Substitutions in a minibinder against an Enterobacterales plasmid stabilization system protein

Target sequence: MTATVRWERQAIADREDIYRYLYLNAGLEVANATDDKFAAAVALLETTPEAGVSIGKSGERRKLVLARLPFILVYALKRHSGDVHILRLLHTARDVSARYRSR

Starting binder, 74 residues: SKEELKKELRKLIKDFKKFLKEKKKTADKFSKYFIDSFLEYLNNVEKYIDDMDEDELKERYNDIKTFYDGFKKQ

Predicted starting complex, target first:
């Protein structure tokens, strides 16, 4: 069984901002290779929705640090549907995951 | 050799960090976030170089070199 993964509006914008930045500043090859790794992270969450570390007590909000990239996926794991909602795609230097803790 | 790969990776990271720090001086706010994130990534890779096997060293070198060469061309 695989989970359905959905990108929320702000996460889509985050992903597009990263692609545009890399395309303009590092070229098409780098932009595409990076975006392919975001797609691979989605595939991981489809099979292993609890792969990220919990942000808070309930386990509903999680962050996944992407291997070999300076990015974090912040997502919600919807217990009753089993769906994954990607909330943000953040730079590691802009890690604001503490703001999403249940505490 | 493994030791030569470690030397090459350390040099690449050093050169890329220097390039990023220089580029940061004139970067806008979004570029600064991206640059800082990449500097943290490079620092982390550098920290664990001695724990990597030959295949991982080659992989990290190629990944980082692709980014560095891309940024240098632009």
């Amino acid at each position: 069984m695989t989970a359905t993964v959905r990108w929320e509006r702000q996460a889509i914008a985050d992903r597009e901002d990263i692609y545009r930045y890399l395309y303009l500043n590092a070229g098409l090859e780098v932009a595409n290779a990076t975006d392919d790794k975001f797609a691979a992270a989605v595939a991981l969450l489809e099979t292993t929705p609890e792969a990220g570390v919990s942000i808070g007590k309930s386990g509903e909000r999680r962050k996944l640090v992407l291997a070999r990239l300076p990015f974090i996926l912040v997502y919600a794991l919807k217990r009753h549907s089993g769906d994954v909602h990607i909330l943000r795609l953040l730079h590691t230097a802009r890690d604001v995951s503490a703001r999403y803790r249940s505490r | 050799s493994k030791e030569e790969l470690k030397k090459e990776l350390r040099k690449l990271i050093k050169d890329f960090k220097k390039f990023l720090k220089e580029k940061k001086k004139t970067a806008d706010k979004f570029s600064k976030y991206f640059i800082d994130s990449f500097l943290e990534y490079l620092n982390n890779v550098e920290k664990y170089i001695d724990d990597m096997d030959e295949d991982e060293l080659k992989e990290r070198y190629n990944d980082i070199k692709t980014f560095y060469d891309g940024f240098k061309k632009q």

All structures and outcomes here were predicted by a computer model, and none was measured.

1. Phe34Ile + Glu59Asp came out level with the starting design in the prediction and was not kept. In the binder's second helix, Phe34 had rested against target Tyr21, Leu22, Phe71 and His91, whereas the smaller isoleucine reached only Tyr21 and His91. In the third helix, Asp59 preserved the salt bridge to target Arg68.

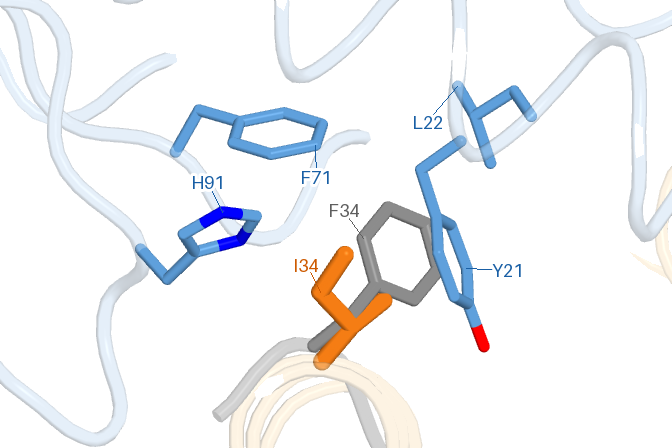
Phe34Ile beside target Tyr21, Leu22, Phe71 and His91, with the old side chain gray, the new one orange and target residues blue. Dashes in these pictures mark polar contacts in a single prediction; a bond that most other predictions lack is treated as absent in the text.

2. Glu59Tyr came out behind the starting design and was dropped. Tyrosine replaced the charge that paired with target Arg68 with a bulky ring. The model could not place this candidate reliably, so the cause remained unclear.

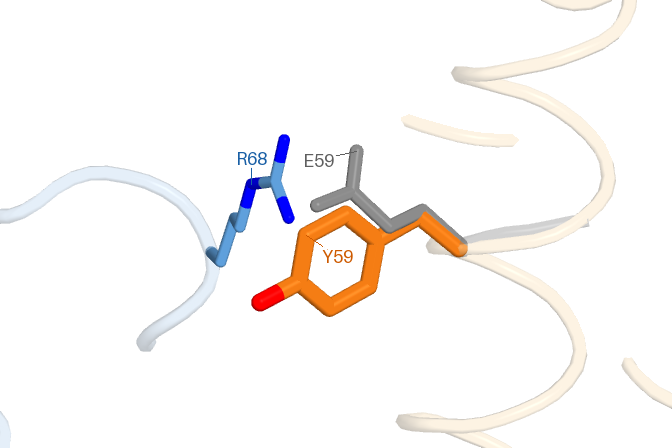
Glu59Tyr near target Arg68, with the candidate laid onto the earlier pose.

3. With Phe71Trp, the prediction fell behind, and the starting design stayed. The binder's Phe71, in the third helix, had lain against target Tyr21, Asn25 and Ala26. Tryptophan may have been too large for that spot, though no dependable binding pose emerged to show it.

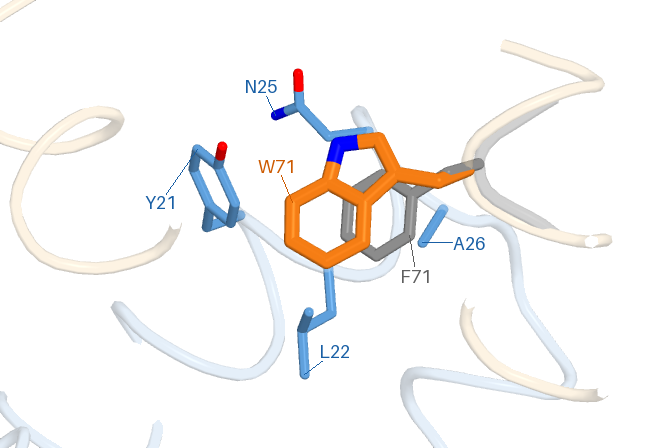
Phe71Trp with target Tyr21, Leu22, Asn25 and Ala26.

4. Gln74Asn came out about even and was not adopted. At the binder's last position, the shorter amide touched target Asn25 and Ala26 just as glutamine had, suggesting that the extra length mattered little.

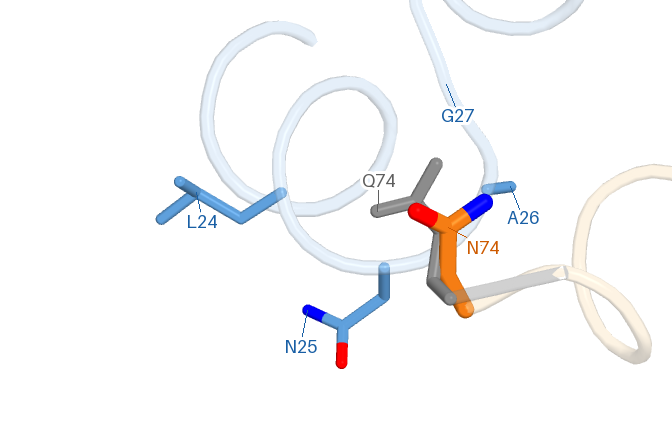
Gln74Asn with target Leu24, Asn25, Ala26 and Gly27.

5. Ser31Met + Phe34Leu + Phe67Leu + Phe71Trp came out far behind and was discarded, its pose unresolved. Binder Ser31 had touched target Tyr21, and binder Phe67 had covered target Val30 and Leu69. Losing the rings at 34 and 67 may have compounded the already unfavorable Phe71Trp, but the effects could not be separated.

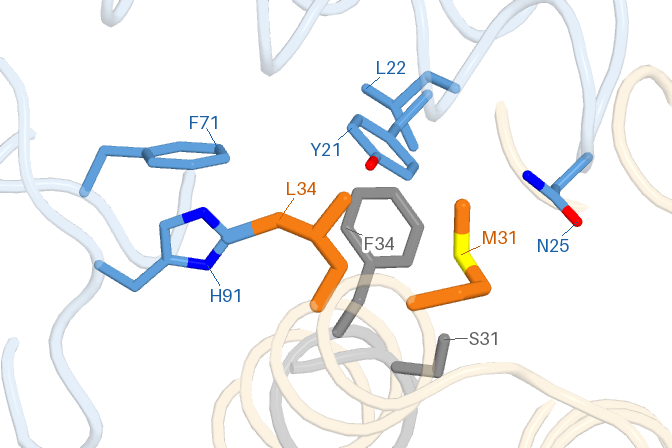
Phe34Leu and Ser31Met with target Tyr21, Leu22, Asn25, Phe71 and His91.

6. Phe34Tyr came out ahead in the prediction and became the running best. The ring stayed against target Tyr21 but traded Leu22, Phe71 and His91 for Ile18. Meanwhile, binder Tyr33 picked up target His91 and binder Phe38 picked up target Leu22, although binder Ser37 and Tyr41 lost some contacts. The gain may have come from this repacking, since the added hydroxyl showed no hydrogen bond.

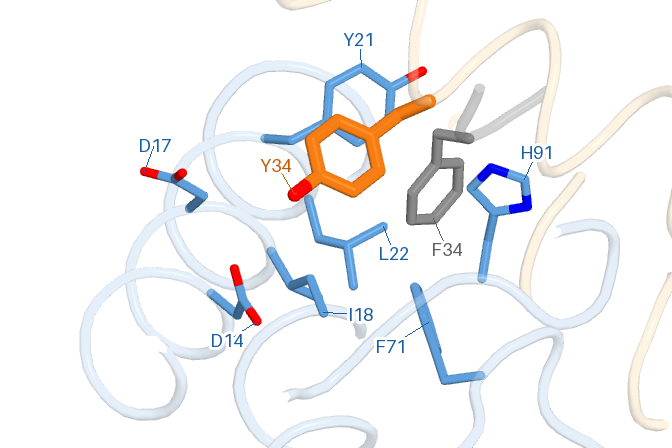
Phe34Tyr among target Asp14, Asp17, Ile18, Tyr21, Leu22, Phe71 and His91.

7. Phe71Ile finished behind the running best and was set aside. The binder adopted a different pose, with isoleucine away from target Tyr21, Asn25 and Ala26 and only grazing Arg68. Together with the tryptophan result, this suggested that the patch suited phenylalanine's size and flat shape.

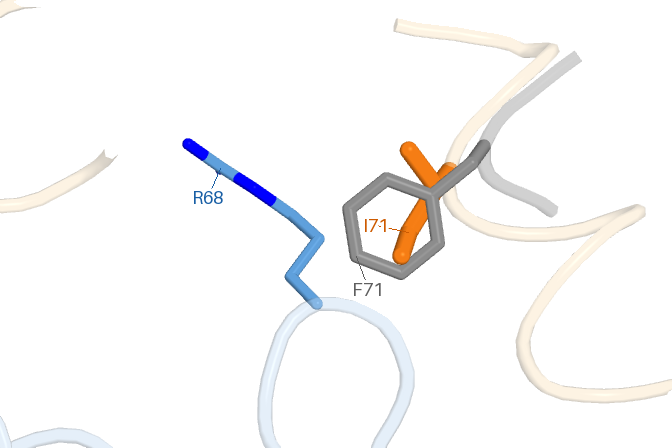
Phe71Ile near target Arg68, with the old binder laid onto the new pose.

8. The prediction put Phe30Trp ahead, making it the new running best. Phenylalanine, in the binder's second helix, had touched target Asp17 and Tyr21. Tryptophan kept both, extended along the target helix to Arg20 and Leu24, and hydrogen-bonded to Asp17, which binder Tyr34 now did too. A broader ring carrying an NH donor plausibly suited this mix of nonpolar surface and carboxylate.

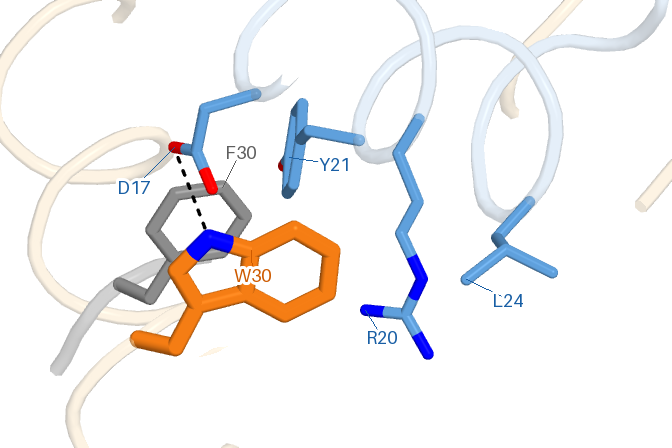
Phe30Trp with target Asp17, Arg20, Tyr21 and Leu24.

9. Tyr34Leu + Ser37Asp came out far behind and was rejected. Leucine could not reproduce tyrosine's hydrogen bond to target Asp17, and aspartate put a charge where serine had hydrogen-bonded to target His91. Either could have hurt, but the pose was too uncertain to tell.

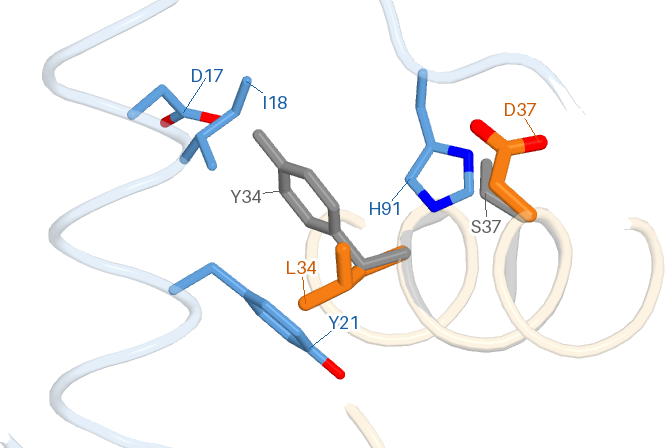
Tyr34Leu and Ser37Asp near target Asp17, Ile18, Tyr21 and His91, with the candidate laid onto the earlier pose.

10. Trp30Glu + Tyr34Val + Tyr41Ser + Asn44Met landed far behind in the prediction, leaving the running best unchanged. The pose shifted, and neither Glu30 nor Met44 held a stable contact, whereas Asn44 had bonded to the backbone of target Ala93. Val34 touched target Tyr21 and His91 but lost Asp17 and Ile18. Ser41 gave up target Leu69 while gaining a bond to the Arg68 backbone. Stripping so much aromatic surface from the second helix was a likely cause.

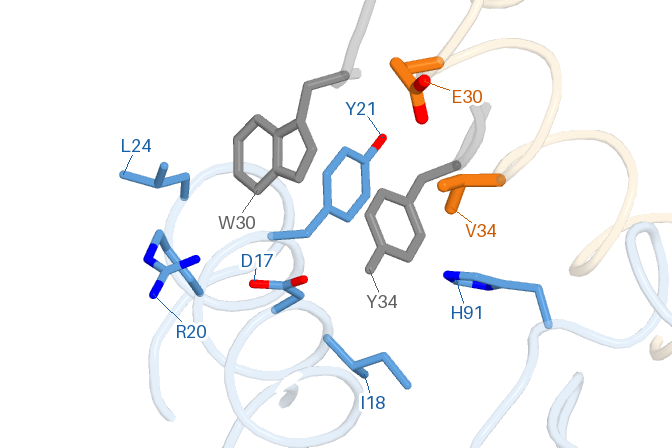
Tyr34Val and Trp30Glu with target Asp17, Ile18, Arg20, Tyr21, Leu24 and His91.

11. Trp30Lys + Ser31Met + Ser37Glu + Arg60Gln came out far behind and was not carried forward. Lys30 formed a salt bridge with target Asp17, Met31 rested on target Tyr21 and Asn25, Glu37 hydrogen-bonded to target Thr92 and the Ala93 backbone, and Gln60 bonded to target Tyr100. However, tryptophan's broad coverage was gone, and binder Phe38 and Phe71 lost target Leu22 and Tyr21, respectively. The new polar contacts apparently could not repay the lost packing.

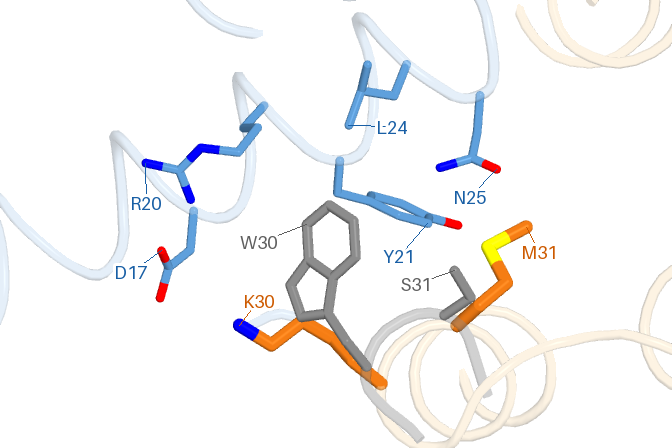
Trp30Lys and Ser31Met with target Asp17, Arg20, Tyr21, Leu24 and Asn25.

12. Ser37Ala + Phe67Trp came out ahead and took over as the running best. Alanine gave up serine's hydrogen bond to target His91 but nestled against His91 and Pro70, while binder Tyr33 gained a bond to the His91 backbone. In the third helix, Trp67 kept target Val30 and Leu69 and added Arg68. Closer nonpolar packing around this target loop might explain the gain, though neither substitution was tested alone.

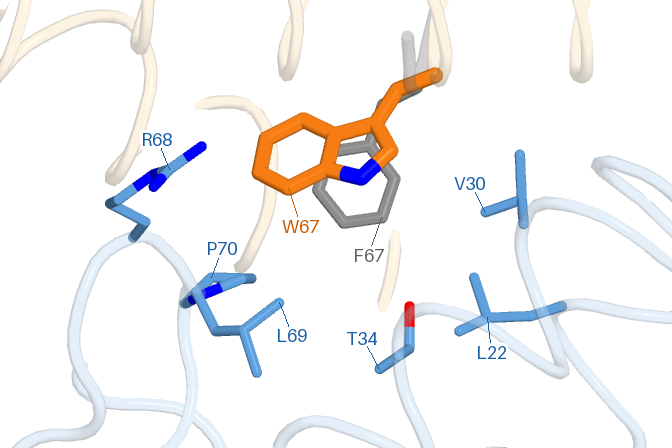
Phe67Trp with target Leu22, Val30, Thr34, Arg68, Leu69 and Pro70.

13. For Glu59Lys the prediction came out roughly level, and glutamate was retained. Lysine still lay against target Arg68, but the salt bridge gave way to neighboring positive charges. That bridge therefore seemed dispensable, and the earlier setback with tyrosine may have reflected shape more than lost charge.

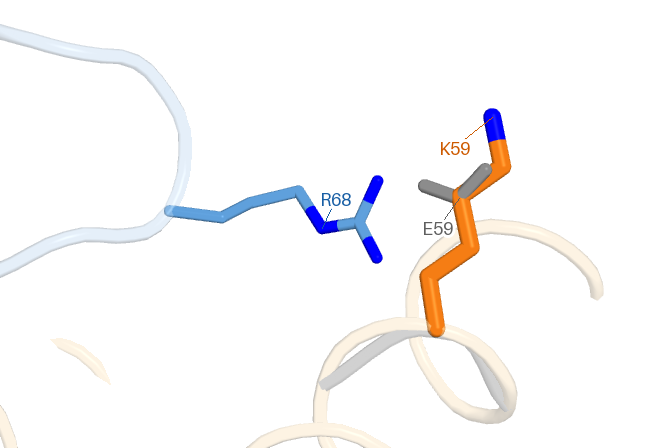
Glu59Lys beside target Arg68, with the old binder laid onto the new pose.

14. Tyr33Trp + Tyr34Phe + Ile35Leu + Glu40Phe fell far behind the running best and was dropped. Trp33 reached target Arg94 but lost the bond to the His91 backbone. Phe34 gained target Leu22 but had no hydroxyl for Asp17, and binder Trp30 also lost its Asp17 bond and its contact with Arg20 and Leu24. Leu35, like isoleucine, only brushed target Tyr21, while Phe40 added target Thr92 to Ala93. Extra hydrophobic surface apparently did not offset the disruption around Asp17 and His91.

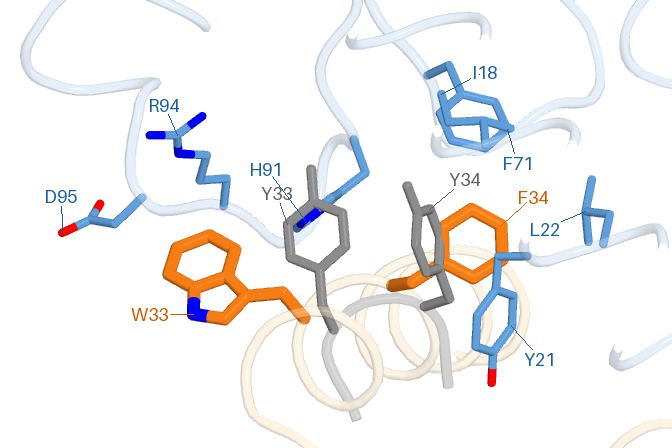
Tyr34Phe and Tyr33Trp with target Ile18, Tyr21, Leu22, Phe71, His91, Arg94 and Asp95.

15. Lys29Pro + Glu40Asp + Arg60Gln + Asp63Asn came out ahead in the prediction and became the running best. Binder position 29 had no lasting target contact before or after, and Asp40 left target Ala93 to skim His91. Gln60 stayed against target Arg68 without arginine's positive charge. Asn63 exchanged salt bridges with target Lys37 and Arg68 for a hydrogen bond to the Arg68 backbone, while binder Glu56 gained a salt bridge to Arg68. That rearrangement may have helped, but no single substitution could be credited.

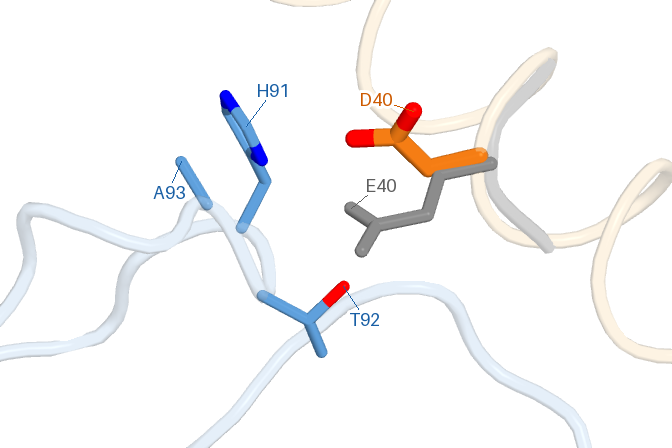
Glu40Asp with target His91, Thr92 and Ala93.

16. Phe38Glu + Phe71Pro came out far behind, without a trustworthy pose, and was not kept. Binder Phe38 had covered target Leu22 and Pro70, a nonpolar surface ill suited to a carboxylate. Proline removed the ring that met target Tyr21, Asn25 and Ala26, and may also have distorted the end of the third helix.

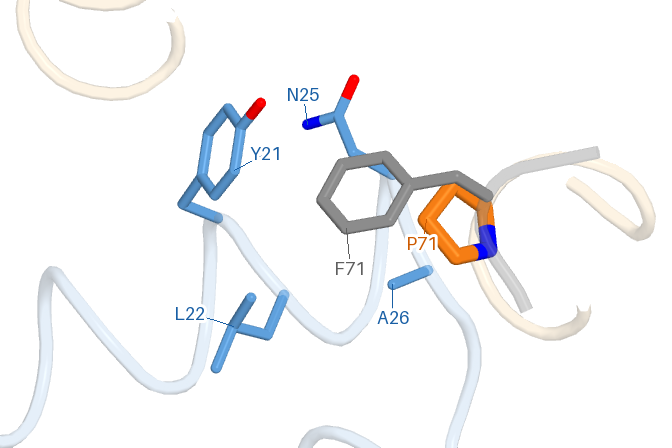
Phe71Pro near target Tyr21, Leu22, Asn25 and Ala26, with the candidate laid onto the earlier pose.

The best design overall was candidate 15, which came out far ahead of the start, with a confidently predicted interface. It carried Lys29Pro + Phe30Trp + Phe34Tyr + Ser37Ala + Glu40Asp + Arg60Gln + Asp63Asn + Phe67Trp.

Final sequence: SKEELKKELRKLIKDFKKFLKEKKKTADPWSKYYIDAFLDYLNNVEKYIDDMDEDELKEQYNNIKTWYDGFKKQ

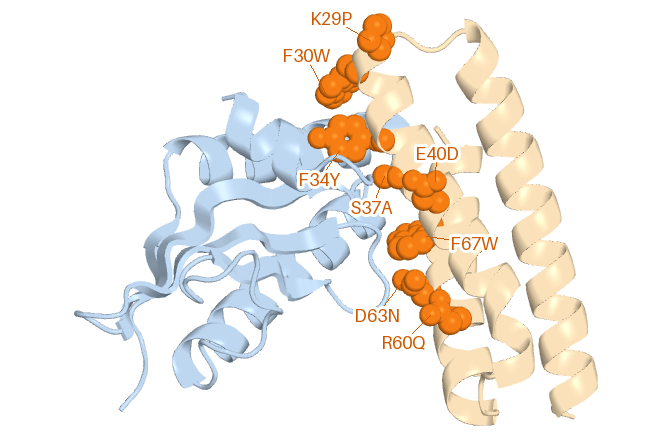
The whole final complex, with the target pale blue, the binder pale orange and side chains that differ from the start as orange spheres.

Against this target, the predictions favored aromatic side chains around its Tyr21 helix. The clearest preferences were tryptophan at binder position 30 and tyrosine at 34, both ultimately hydrogen-bonding to target Asp17, and phenylalanine at 71 against target Tyr21, Asn25 and Ala26. Along the target loop from Arg68 to Pro70, the best model placed binder Phe38, Tyr41 and Trp67, with a small Ala37 and a hydrogen-bonding Tyr33 beside target His91. Around target Arg68, it used an acid at binder position 56 and neutral amides at 60 and 63, although these were never tested singly. Charge at 59 and amide length at 74 mattered little. The predictions argued against tryptophan or isoleucine at 71 and tyrosine at 59, and against combinations that put charged residues at 30, 37 or 38 or gave up the tyrosine at 34.